Client: A phenylalanine sits in a loop at this site, among leucines, histidines and several polar loop residues. The target is the PpiC domain of the foldase PrsA from Clostridium botulinum: PNTMNVSHILVKTEDEAKKVKKRLDAKEDFAKVAKEVSQDGSKDKGGLLGDISYSDSNLDPTFLKAAIALKEGAISNPVHTQFGYHIIKINS

The starting design is an antibody Fv, numbered sequentially along each chain: VH: QITLKESGPTLVKPTQTLTLTCTVSGFSLTDYGVNWIRQPPGKALEWLGVIWPKDYKRYNAAFMSRLTITKDNSKNQVVLTMNNMDPVDTATYYCARMPLSVIPEPLDYWGQGTLVTVSS VL: DIQMTQSPSSLSASVGDRVTITCKASQDISDNLAWYQQKPGKAPKLLIYDASTRFTGVPDRFSGSGYGTDFTFTISSLQPEDIATYFCQQYKSYPLTFGQGTKLEIK

Consultant: That phenylalanine is target F83. I label binder residues VH or VL; unlabelled ones are the target's. Every structure and binding effect here is computed, not measured.

Client: Is there any binding benefit from VH W52Y?

Consultant: None; it's a predicted liability. In CDR-H2, the tryptophan rests against target F83. Tyrosine's smaller ring may cover that surface less well, but the variant has no reliable pose to confirm this.

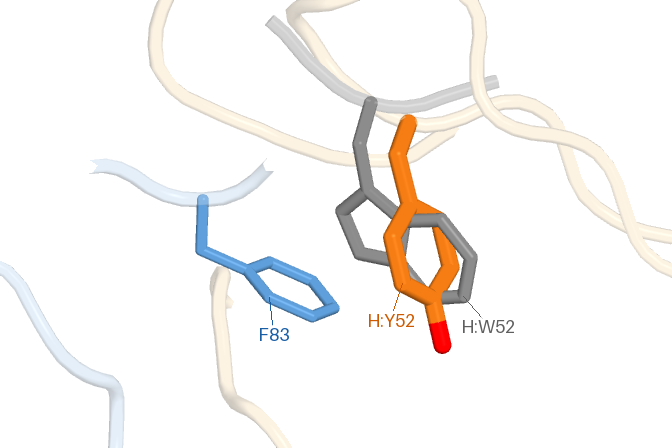
VH W52Y beside target F83, with the old side chain gray, the new one orange and the target blue. These views use one predicted model apiece and draw its polar contacts as dashes; the discussion ignores those that don't recur across predictions.

Client: Can the VH V102N variant out-bind the parent sequence?

Consultant: No, it's predicted to fall far short. This CDR-H3 valine nestles among target H8, L49, L59, F63 and F83, while its backbone hydrogen-bonds to D40. The variant's placement is uncertain, but a polar amide probably suits this largely hydrophobic pocket poorly.

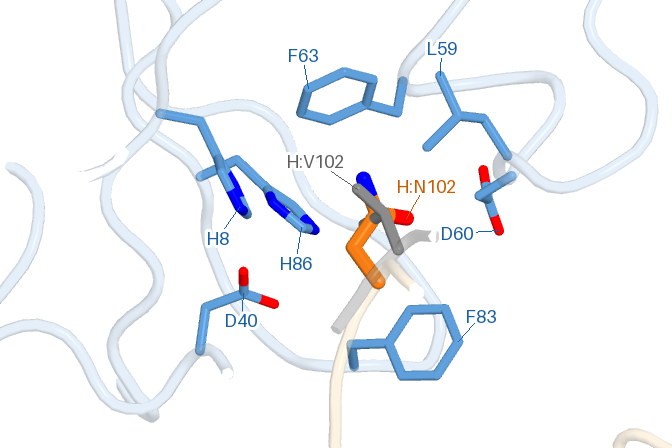
VH V102N with target H8, D40, L59, F63 and F83.

Client: Is the variant with VH K54T and VL S93T predicted to be the better binder?

Consultant: Yes, predicted slightly better, so it becomes the parent sequence. The lysine only lies against target Q82, whereas VH T54 hydrogen-bonds to that residue's backbone and touches F83. In CDR-L3, VL T93 turns a glancing contact with target N58 into a hydrogen bond, and the VL K92 backbone bonds to N58 too. Either mutation could supply the gain.

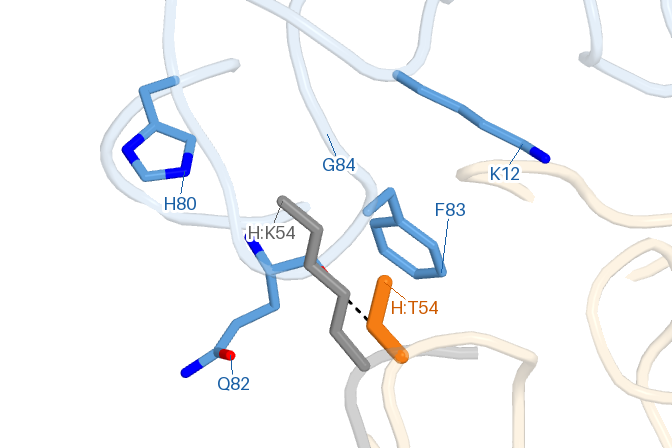
VH K54T near target Q82 and F83.

Client: VH W52Y with VH R58K: keep or toss, binding-wise?

Consultant: Toss; predicted binding worsens sharply. The original residues meet target F83 and hydrogen-bond to the N58 backbone, respectively, and their replacements can't be placed reliably. The tyrosine is unfavorable alone, so I can't single out the lysine.

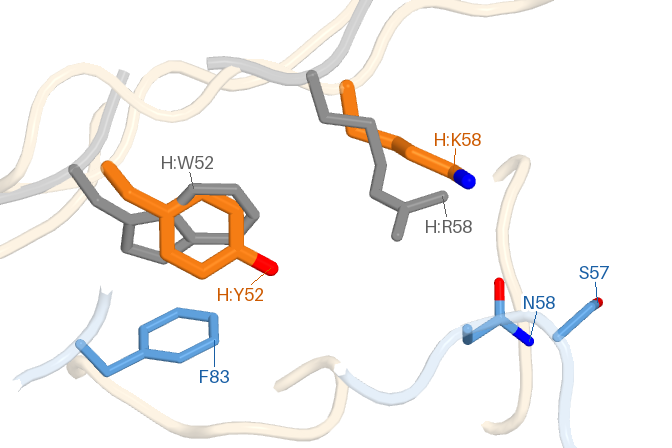
VH R58K and W52Y with target S57, N58 and F83.

Client: Is binding diminished in the variant with VH D31N, W52Y and T54K plus VL T93S?

Consultant: Yes, modelled binding is diminished. VH Y52 still meets target F83, and VH position 31 grazes K12 either way. The two reversions give up the hydrogen bonds recently gained to Q82 and N58, and VH Y56 leaves F83. New contacts from VH R58 to target S57 and N58 apparently don't compensate.

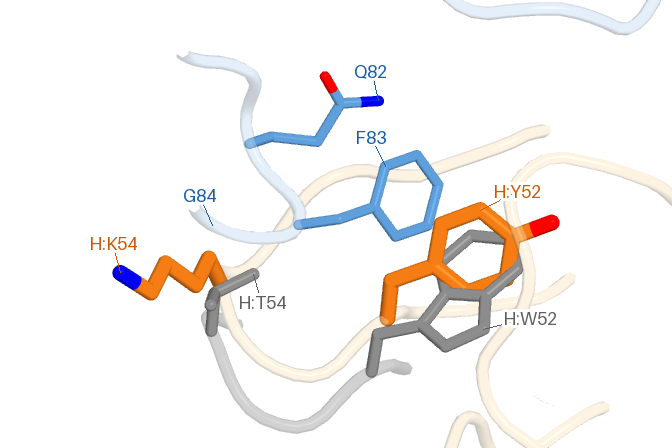
VH T54K and W52Y with target Q82, F83 and G84.

Client: Are VH P99L, L100T, S101W and I103Y together tolerated without loss of affinity?

Consultant: No, a large loss is predicted. In the parent sequence, VH P99 skims target G41, while VH L100 contacts L10, Q39 and F83 and shares a backbone hydrogen bond with G41. VH S101 bonds to D40, and VH I103 leans on L49. No dependable pose emerges, perhaps because so much of a closely fitting loop changes shape.

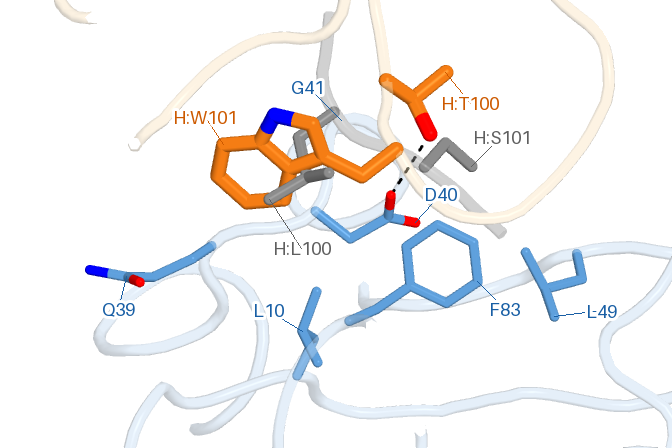
VH S101W and L100T with target L10, Q39, D40, G41, L49 and F83.

Client: Does binding benefit from VH S101E with V102F?

Consultant: No, the pair is a severe predicted liability. The new contacts are uncertain, but glutamate would replace a hydrogen bond to target D40 with a like charge, and phenylalanine may overfill the valine's pocket.

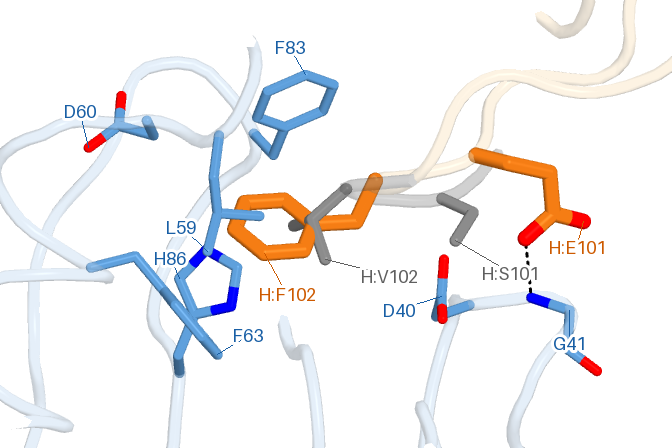
VH V102F and S101E with target D40, L59, F63 and F83.

Client: Can the variant with VH V102K and I103W out-bind the parent sequence?

Consultant: No, it's expected to bind far more weakly, and its pose is unresolved. Both original side chains make nonpolar contact with target L49. Burying lysine's charge would likely be costly, and tryptophan may crowd the pocket's edge.

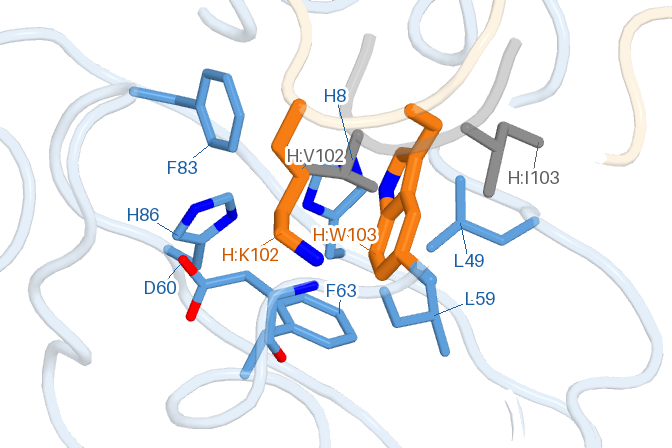
VH V102K and I103W with target H8, L49, L59 and F83.

Client: Does VH V102L with I103Y make the better binder?

Consultant: No, it's predicted far worse, with no trustworthy pose. Leucine preserves the hydrophobic character facing target H8, L49, L59 and F83, so shape may matter too. However, the tyrosine replacing isoleucine against L49 could equally be responsible.

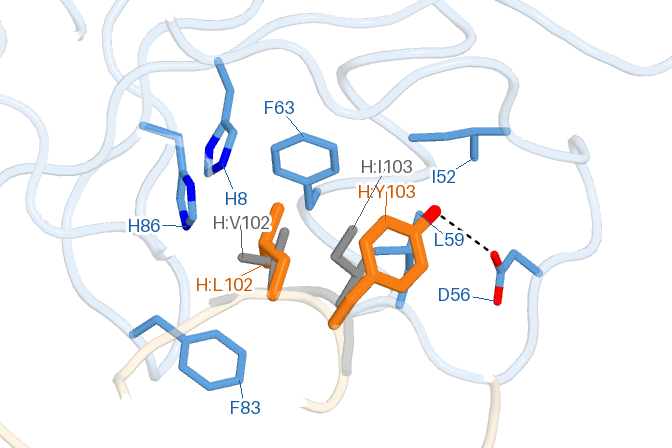
VH V102L and I103Y with target H8, I52, L59, F63 and F83.

Client: Keep or toss VH T30D, T54Y, Y56Q and I103K?

Consultant: Toss; computed binding is much worse. VH T30 only brushes target K12, but VH T54 and Y56 engage Q82 and F83, and VH I103 covers L49. Losing the aromatic and aliphatic packing of those last two plausibly hurts, though the variant's geometry is unclear.

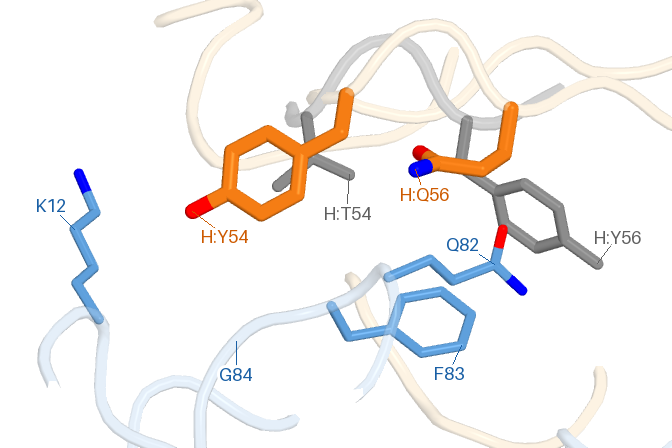
VH T54Y and Y56Q with target K12, Q82, F83 and G84.

Client: Is binding diminished with VH R58H, S101V, V102S and E105H?

Consultant: Yes, greatly, according to the prediction. The arginine bonds to the target N58 backbone, while the glutamate hardly reaches G41. Without a credible new pose, I infer that VH V101 lacks the hydroxyl for D40 and that VH S102 underfills the pocket.

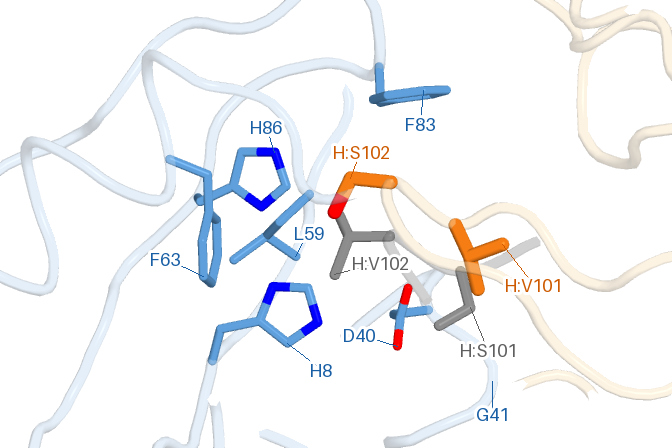
VH V102S and S101V with target H8, D40, L59, F63 and F83.

Client: Is VH P53L tolerated without loss of affinity?

Consultant: No, predicted affinity drops. The CDR-H2 proline has no consistent target contact, whereas leucine reaches Q82. The VH Y56 backbone gains a bond to Q82, and VH R58 gains contacts with S57 and N58. But hydrogen bonds from VH T54 to Q82 and from the VH V102 backbone to D40 disappear, suggesting an unfavorable shift in fit.

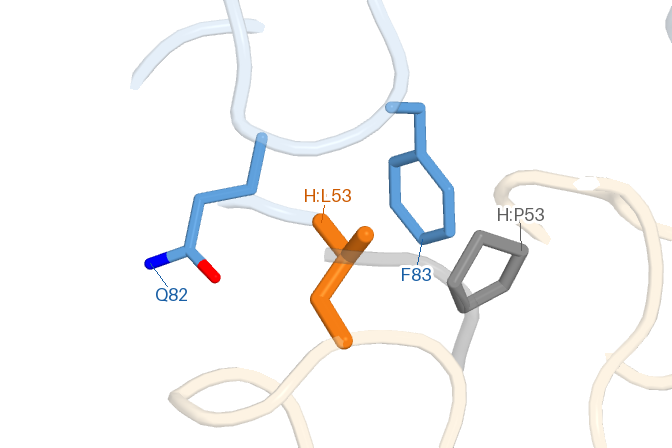
VH P53L near target Q82 and F83, with the old binder laid onto the new pose.

Client: Any binding benefit from VH T54G, R58K, E105R and P106E?

Consultant: Yes, a predicted benefit, and this becomes the parent sequence. VH K58 bonds to the target S57 backbone and rests on N58, replacing arginine's bond to the N58 backbone. Glycine surrenders threonine's contacts and merely grazes Q82, but the VH Y56 backbone now bonds there. VH position 105 still only skims G41, and VH 106 makes no steady contact.

Elsewhere, target K45 gains a salt bridge with VL D31 and packing from VL D50. The interface may be settling differently, and no single mutation can take the credit.

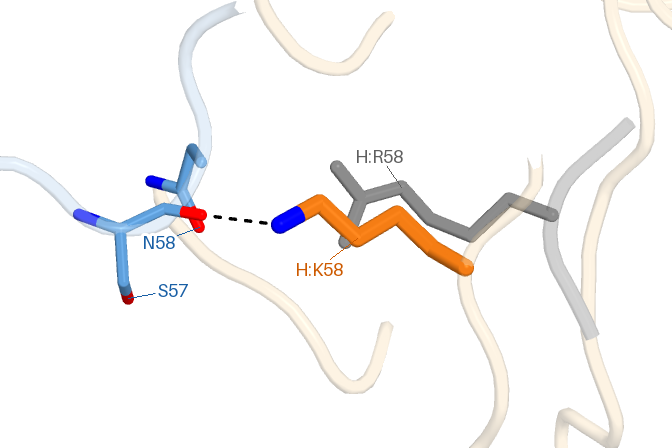
VH R58K with target S57 and N58.

Client: Can the VH S101K variant out-bind that parent sequence?

Consultant: No, it falls far short in the prediction, with no reliable pose. Lysine might seem a natural partner for target D40, but serine's short hydrogen bond probably occupies a space too tight for a long side chain.

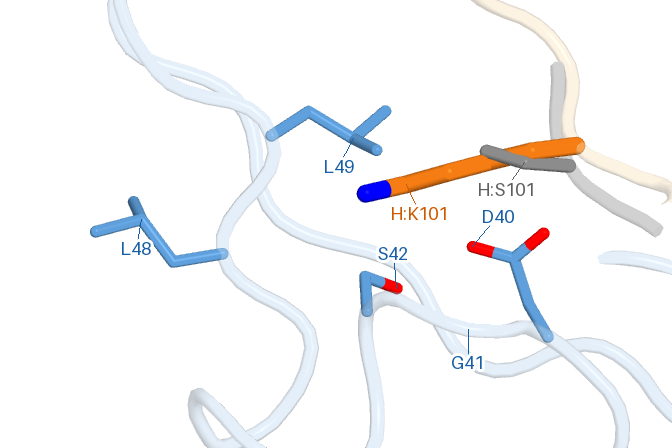
VH S101K with target D40, G41, S42, L48 and L49.

Client: On the current parent sequence, is the VH P53L variant the better binder?

Consultant: Yes, predicted slightly better, so it's kept. Proline and leucine both just brush target Q82, so contacts don't explain the gain. The neighboring VH G54 may help the loop accommodate leucine, though other positions also differ from the earlier background.

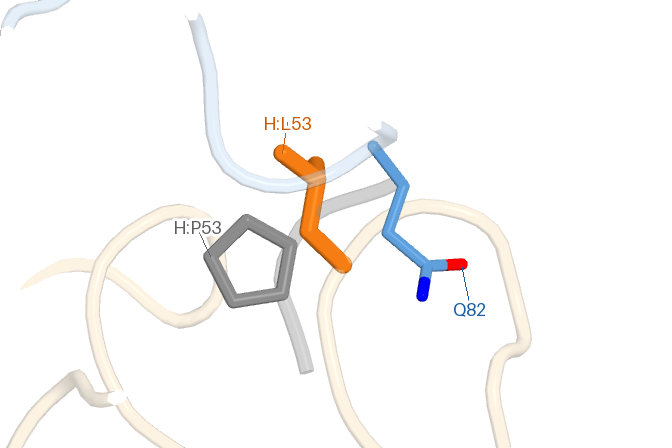
VH P53L beside target Q82.

Client: Which design is best overall?

Consultant: That last variant, carrying VH P53L, K54G, R58K, E105R and P106E plus VL S93T. It's predicted to bind far better than the start, with moderate confidence in its interface: VH: QITLKESGPTLVKPTQTLTLTCTVSGFSLTDYGVNWIRQPPGKALEWLGVIWLGDYKKYNAAFMSRLTITKDNSKNQVVLTMNNMDPVDTATYYCARMPLSVIPRELDYWGQGTLVTVSS VL: DIQMTQSPSSLSASVGDRVTITCKASQDISDNLAWYQQKPGKAPKLLIYDASTRFTGVPDRFSGSGYGTDFTFTISSLQPEDIATYFCQQYKTYPLTFGQGTKLEIK

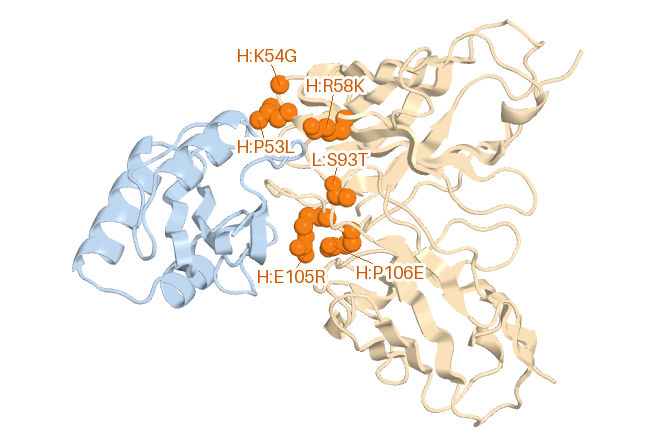
The final complex, with the target pale blue, the binder pale orange and side chains that differ from the start as orange spheres.

Client: What does this target want from a binder?

Consultant: The predictions favor a closely fitted CDR-H3: aliphatic VH L100 against target L10 and F83, small polar VH S101 bonding to D40, compact hydrophobic VH V102 in the pocket, and VH I103 against L49. Aromatic VH W52 and Y56 also meet F83. Around that core, they favor VH K58 and VL T93 and Y94 along target S57 and N58, with aspartates at VH 31 facing K12 and at VL 31 and 50 facing K45.

They disfavor tyrosine at VH 52, long side chains at VH 101 and polarity at VH 102. Bulk at VH 102 and 103 also looks risky, though that evidence comes only from combined mutations. VH 53, 54 and 58 leave room for change, with predicted effects that depend on the accompanying mutations.